The target is an HTH hxlR-type domain-containing protein from Bacillota.

Target sequence: MAESNKKTFYCNVELSLDIIGGKWKPLIIHHIGGAGVIRYGQLKRKIPNINERVLSRQLRELEEANLIQRKIYDEVPPRVEYSLIGMGKTLVPILNELGSWGAEYNQTYQHGEVDFENEYTE

Starting minibinder: QSILDDMAYVLRQLQKLQRYLEKYKDYIDTFSPEERRAYDDAKDAADNYKIIYLILEEELEEEEAQ

Modelled complex:
């Protein structure tokens, strides 16, 4: 019987990064979580530096990981919406803590500037 | 076939919207509120057609990989 070859991870942080790692997935989850339900165009504007094909792939992978759901409303013109589901919702407080760490780091080392107009922080 | 037909339809709608948006992008500051709303609605529609096209493209690739 041919079984899929599951990856082996050597710590849970590595496992987590395999699921939600990279520059884009945490940002996507953060903005979907902040909006509750967000239309594709609104999400794209929250992450202005992402290429649309990359965004589409990231969204598909998050959907396949059971972290977000996509709803396509059969109307003309169509409407495409995203929201967090299941364990995707549990990532919100985790990402907020990551943001808090980033803010403290930036206060210490002046790494960059944050434009809060695109942010749903608490 | 069905995916390809859907992709062709979506692409036609997207291209019509993109031509309209490109034609008027430099005139937005002169728009009435009603004209600006029509432009913004077209922009939202184009965004939705773009993602649907990409979704269909990915589905086609998955079928061909089977």
């Amino acid at each position: 019987m041919a079984e899929s070859n599951k990856k082996t991870f050597y710590c849970n942080v590595e496992l987590s990064l395999d699921i939600i790692g990279g520059k884009w997935k945490p940002l996507i989850i953060h903005h979907i979580g902040g909006a509750g339900v967000i239309r594709y165009g609104q999400l794209k504007r929250k992450i202005p530096n992402i290429n649309e094909r990359v965004l589409s792939r990231q969204l598909r992978e998050l959907e396949e990981a059971n972290l977000i759901q996509r709803k396509i409303y059969d109307e003309v013109p169509p409407r495409v919406e995203y929201s967090l589901i299941g364990m995707g919702k549990t990532l919100v407080p985790i990402l907020n803590e990551l943001g808090s760490w980033g803010a403290e780091y930036n206060q210490t080392y002046q790494h960059g500037e944050v434009d809060f107009e695109n942010e749903y922080t608490e | 076939q069905s995916i390809l037909d859907d992709m062709a339809y979506v692409l036609r709608q997207l291209q019509k919207l993109q031509r309209y948006l490109e034609k008027y992008k430099d005139y937005i500051d002169t728009f009435s509120p009603e004209e600006r709303r029509a432009y913004d609605d077209a922009k939202d529609a184009a965004d939705n057609y773009k993602i649907i096209y990409l979704i269909l493209e990915e589905e086609l690739e998955e079928e061909e990989a089977q």

All structures here are computed rather than measured, so every effect on binding is a prediction.

## Y49L and E58R

Q: Binder Y49 rests against target P77 and P78, while binder E58 hydrogen-bonds to target S56 and lies against R60. Are Y49L and E58R together predicted to weaken binding?

A: Yes, greatly, and no reliable binding pose emerges. Leucine lacks an aromatic face, and arginine may repel target R60, but this mutant cannot separate those effects. The starting sequence remains the working design.

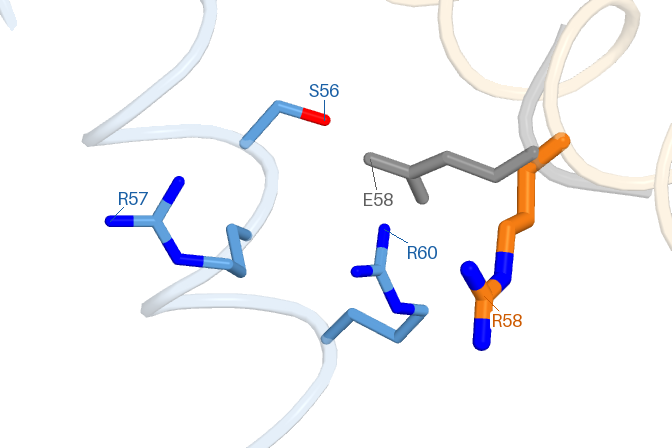
E58R beside target S56, R57 and R60, with the old side chain gray, the new one orange and target residues blue. These views use one predicted model apiece and draw its polar contacts as dashes; the discussion ignores those that don't recur across predictions.

## E62G

Q: Binder E62 forms a salt bridge with target R60 but sits near the like-charged E64. I'm curious: does E62G leave the modelled target bound more firmly?

A: No, about as firmly, so E62 stays. Glycine makes no lasting contact. Perhaps losing an attraction and a repulsion together evens out.

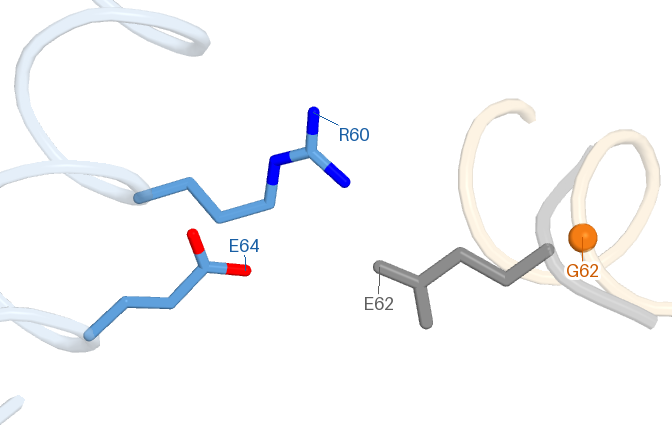
E62G with target R60 and E64.

## D44Y and I55E

Q: Binder D44 pairs with target R39, and binder I55 leans on target R70. Tell me whether D44Y with I55E affects predicted binding.

A: It seems to: binding weakens sharply, and the pair is dropped. The binder's placement becomes uncertain. Losing a salt bridge could be responsible, as could putting a charge where a hydrophobic side chain fitted.

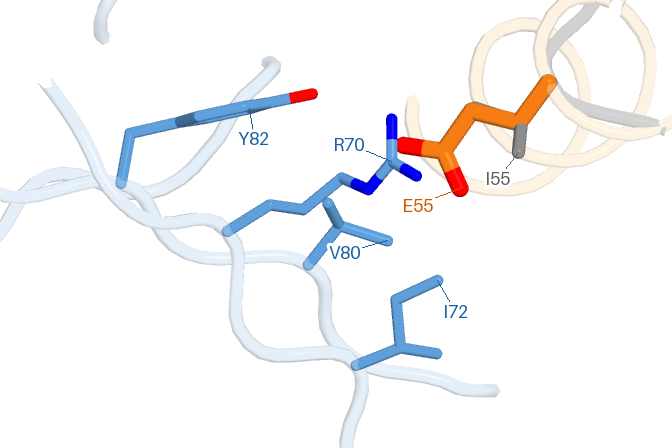
I55E, laid onto the earlier design's pose, with target R70, I72, V80 and Y82.

## Y49G

Q: Binder Y49 covers target P77 and P78. Does Y49G alone make this a weaker binder in the prediction?

A: Yes, far weaker, with no dependable pose, so tyrosine stays. Aromatic rings stack well on proline. Glycine removes that surface and may also loosen the binder's second helix.

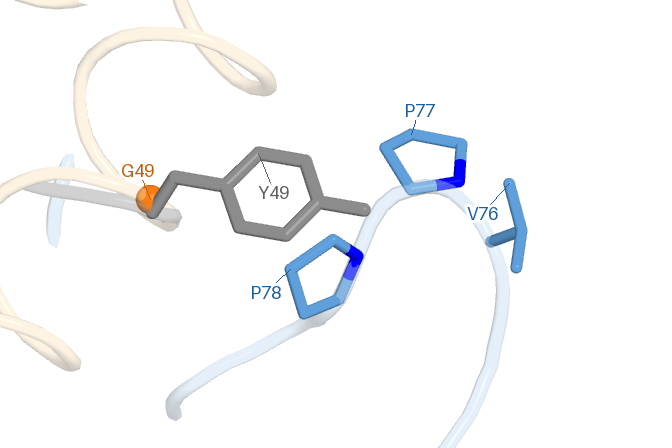
Y49G with target V76, P77 and P78.

## E62D

Q: Binder E62 lies between attraction to target R60 and repulsion from E64. Would E62D be a predicted step backward?

A: No, a step forward, and it enters the working design. Aspartate keeps the R60 salt bridge and is no longer close to E64. Its shorter reach probably preserves the attraction without the penalty, whereas glycine gave up both.

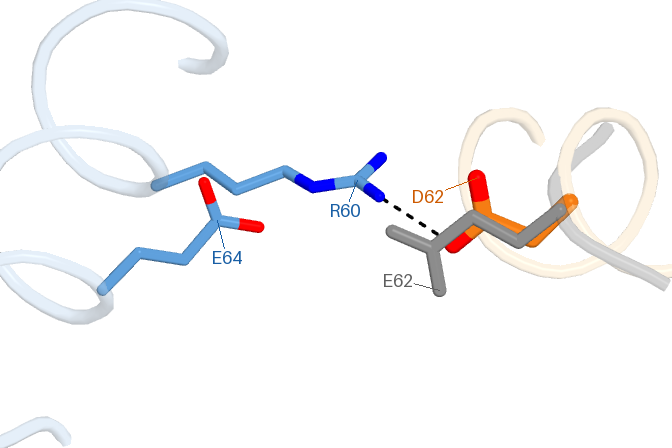
E62D with target R60 and E64.

## Y49M

Q: Binder Y49 spans both target prolines, P77 and P78. How would Y49M change the modelled engagement?

A: It weakens engagement greatly and is discarded. Methionine reaches P78 but loses P77, and binder K50 now approaches the like-charged target K44. A flexible hydrophobic chain seems a poor substitute for a broad ring.

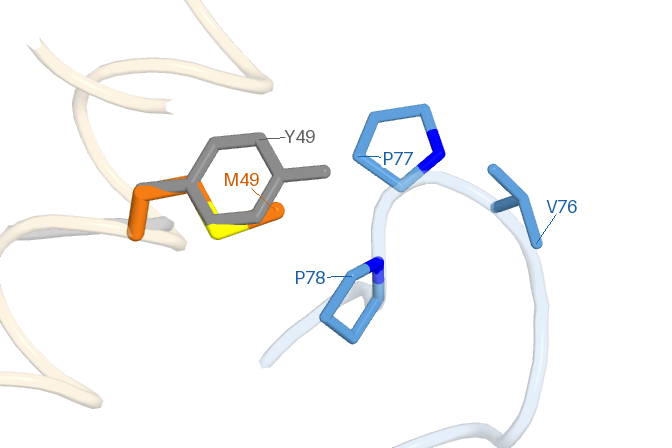
Y49M with target V76, P77 and P78.

## N48D

Q: Binder N48 hydrogen-bonds to the backbone of target P78 and V80 and nestles against R79. Is N48D expected to weaken binding?

A: No, it strengthens predicted binding and is carried forward. Aspartate loses the P78 hydrogen bond but retains the V80 bond and the packing, and adds a salt bridge to target R39. Binder D44 also gains one with target R45. A similar shape with a negative charge likely suits this arginine-rich patch.

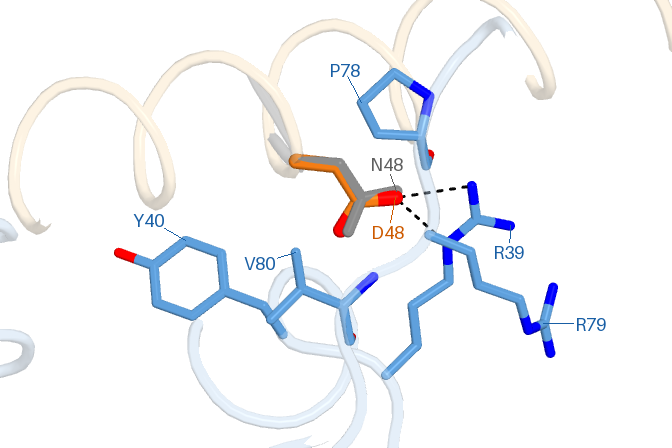
N48D with target R39, Y40, P78, R79 and V80.

## I51W

Q: Binder I51 sits among target Y40, S56 and V80. I'd appreciate your insight: does I51W give a firmer predicted hold than the working design has?

A: No, a much looser one, so isoleucine stays. No convincing pose is found. Tryptophan is probably too bulky for this space and keeps the helix from seating.

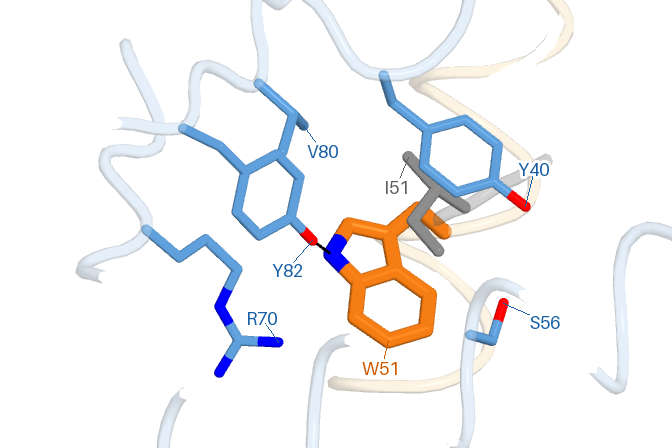
I51W with target Y40, S56, R70, V80 and Y82.

## E57F and E61Y

Q: In the working design, binder E57 and E61 form salt bridges with target R53 and R57, respectively. Tell me whether E57F with E61Y alters modelled binding.

A: It seems to: binding falls steeply, and neither edit is kept. Neither ring finds a stable contact, binder L54 loses target E52, and binder K50 nears target K44. The lost charge pairs are a likely cause, though their shares are unknown.

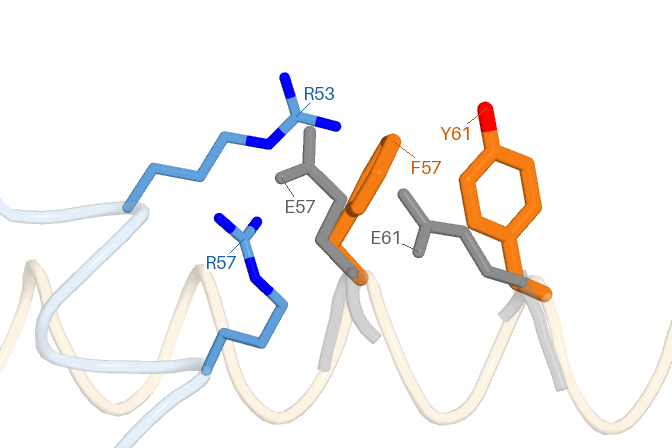
E57F and E61Y with target R53 and R57.

## L17Y and K43R

Q: Binder L17, in the first helix, has no consistent target contact, and binder K43 only grazes target R45. Do L17Y and K43R make a weaker predicted binder?

A: No, a stronger one, and both join the working design. Y17 just brushes target P77, while R43 sits near the like-charged target R45. These contacts do not explain the gain, and neither edit can be credited alone.

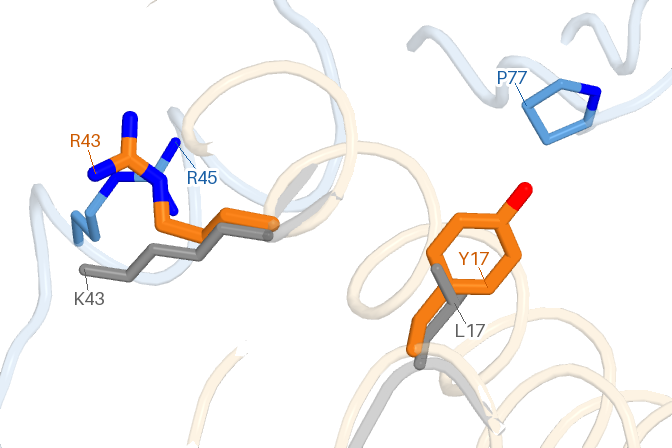
K43R and L17Y with target R45 and P77.

## L54F

Q: Binder L54 lies across target E52, R53 and S56. Would L54F set predicted binding back?

A: No, it is more like standing still, and leucine is retained. Phenylalanine touches the same residues, and binder K50 now also rests against target E52. The site appears open enough to accept a ring without rewarding it.

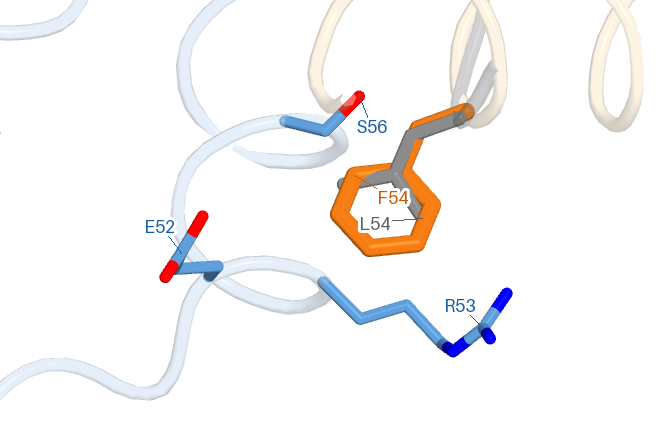
L54F with target E52, R53 and S56.

## Y17V and E57Q

Q: Binder Y17 skims target P77, and binder E57 pairs with target R53. How would Y17V with E57Q change the computed engagement?

A: It weakens engagement, so both are set aside. Neither new residue holds a contact, and binder K50 moves near target K44. Glutamine has glutamate's size without its charge, which may matter, but losing the tyrosine could contribute too.

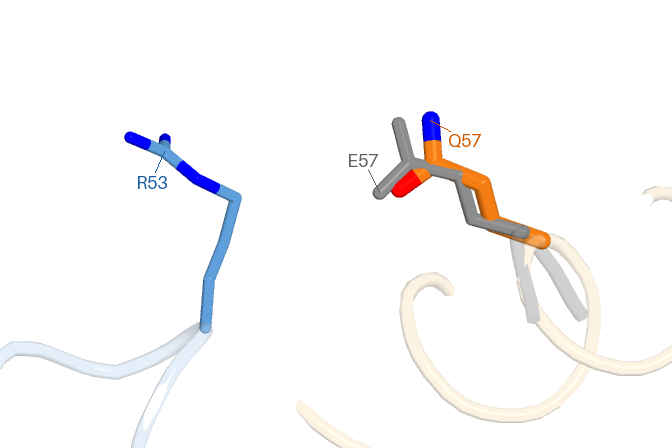
E57Q with target R53.

## E58M

Q: Binder E58 hydrogen-bonds to target S56 and now forms a salt bridge with R60. Does E58M weaken modelled binding?

A: No, binding looks essentially unaffected, and E58 stays. Methionine lies along target S56, R57 and R60. Packing against the arginines' long carbon chains may make up for the lost polar bonds.

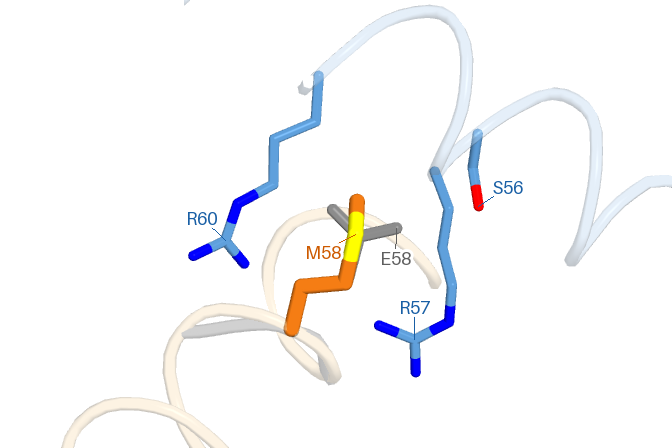
E58M with target S56, R57 and R60.

## Y49D and E57A

Q: Binder Y49 rests on target P77 and P78, and binder E57 bridges to target R53. I wonder, do Y49D and E57A leave the target bound more firmly in the model?

A: No, far less firmly, and the working design stands. D49 makes only glancing contact with P78, and A57 has no regular partner. Earlier single edits suggest that losing Y49 could suffice, although the missing salt bridge may add to it.

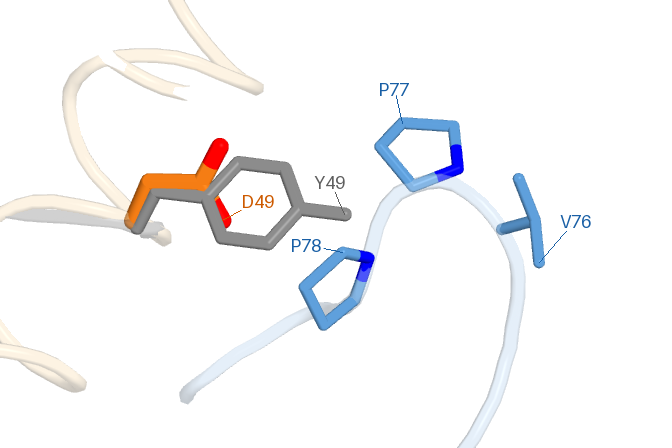
Y49D with target V76, P77 and P78.

## D48V and E57I

Q: Binder D48 pairs with target R39, bonds to the V80 backbone and touches P78 and R79; binder E57 pairs with target R53. Tell me whether D48V with E57I affects expected binding.

A: It seems to: binding drops heavily, and the mutant is abandoned. V48 keeps only P78, and I57 makes no persistent contact. Binder D44 stops packing against target R39, while binder K50 settles against target E52. Hydrophobic side chains presumably cannot replace the polar bonds, though either edit could dominate.

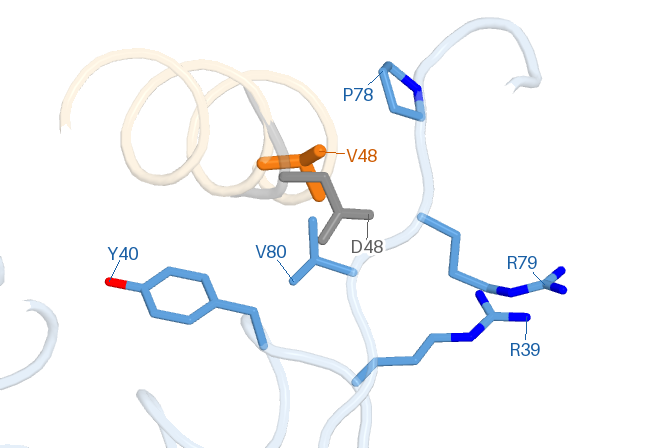
D48V with target R39, Y40, P78, R79 and V80.

## D48P

Q: Binder D48 ties target R39 to the stretch from P78 to V80. Does D48P make the modelled binder weaker?

A: Yes, weaker, so aspartate remains. Proline touches only P78, and binder D44 again loses its packing against R39. The vanished salt bridge and hydrogen bond probably account for this, and proline may also strain the helix.

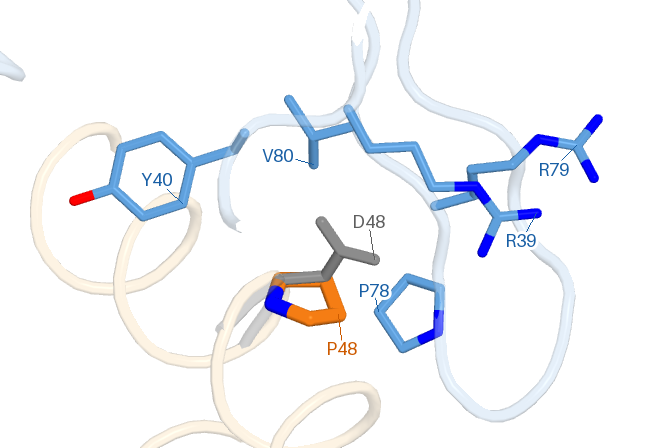
D48P with target R39, Y40, P78, R79 and V80.

## D48E and E61H

Q: Binder D48 engages target R39 and P78 through V80, while binder E61 now lacks a regular partner. Would D48E with E61H be a step backward in the prediction?

A: Yes, binding worsens greatly, and neither is adopted. E48 keeps the R39 salt bridge and V80 hydrogen bond, but no longer fits against those residues' surfaces. Binder D44 also loses packing with R39, binder K50 gains it with target E52, and H61 stays unengaged. Glutamate may be too long, but the charge lost at 61 could also matter.

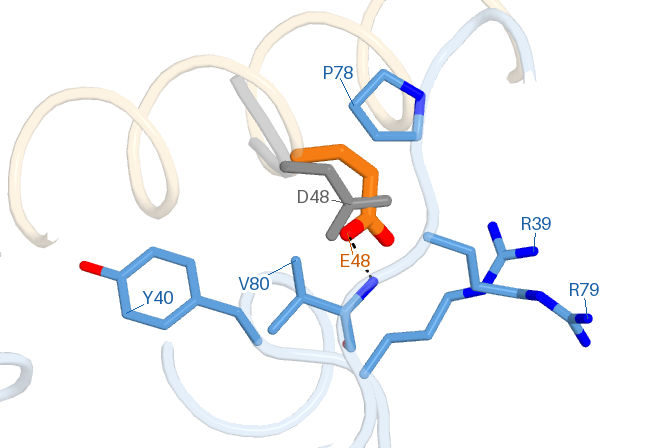
D48E with target R39, Y40, P78, R79 and V80.

## K50N

Q: Binder K50 forms a salt bridge with target E52. How would K50N change predicted engagement?

A: It leaves engagement about the same, and lysine stays. Asparagine hydrogen-bonds to E52, suggesting that a neutral polar partner is enough here.

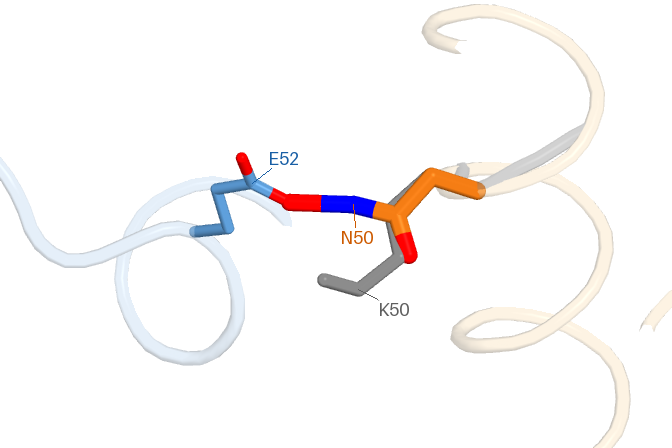
K50N with target E52.

## What this target wants

The best design carries L17Y, K43R, N48D and E62D, and is predicted to bind far better than the starting one.

Final sequence: QSILDDMAYVLRQLQKYQRYLEKYKDYIDTFSPEERRAYDDARDAADDYKIIYLILEEELEDEEAQ

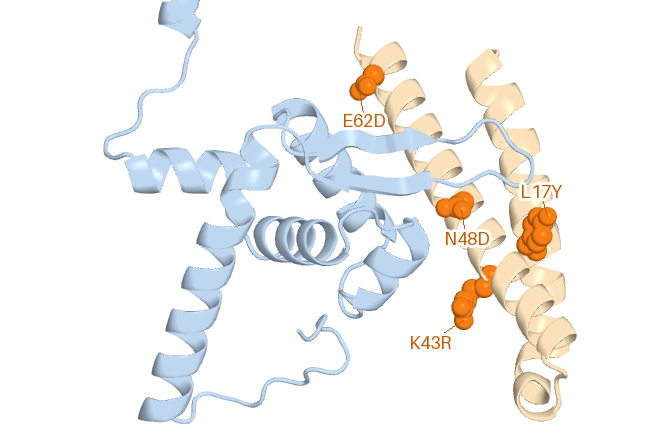
The final complex, with the target pale blue, the binder pale orange and side chains that differ from the start as orange spheres.

The predictions favor a binder whose second helix sets hydrophobic side chains against the target and surrounds them with acids. Binder position 49 favors tyrosine over target P77 and P78, and position 51 favors isoleucine beside target Y40 and V80. Binder A45, I52 and I55 extend that packing, though none was tested alone.

Short acids are favored at binder 48, for target R39 and the V80 backbone, and at binder 62, for target R60 while clearing E64. Binder D44, D47 and E57 supply further salt bridges. Every mutant lacking E57 fares worse, but each carries another edit. Y17 and R43 help as a pair, for unclear reasons.

There is latitude at binder 50 (lysine or asparagine), 54 (leucine or phenylalanine) and 58 (glutamate or methionine). The predictions argue against removing the ring at 49, crowding 51 with tryptophan, placing proline at 48, or trading several acids for hydrophobic residues along this positively charged surface.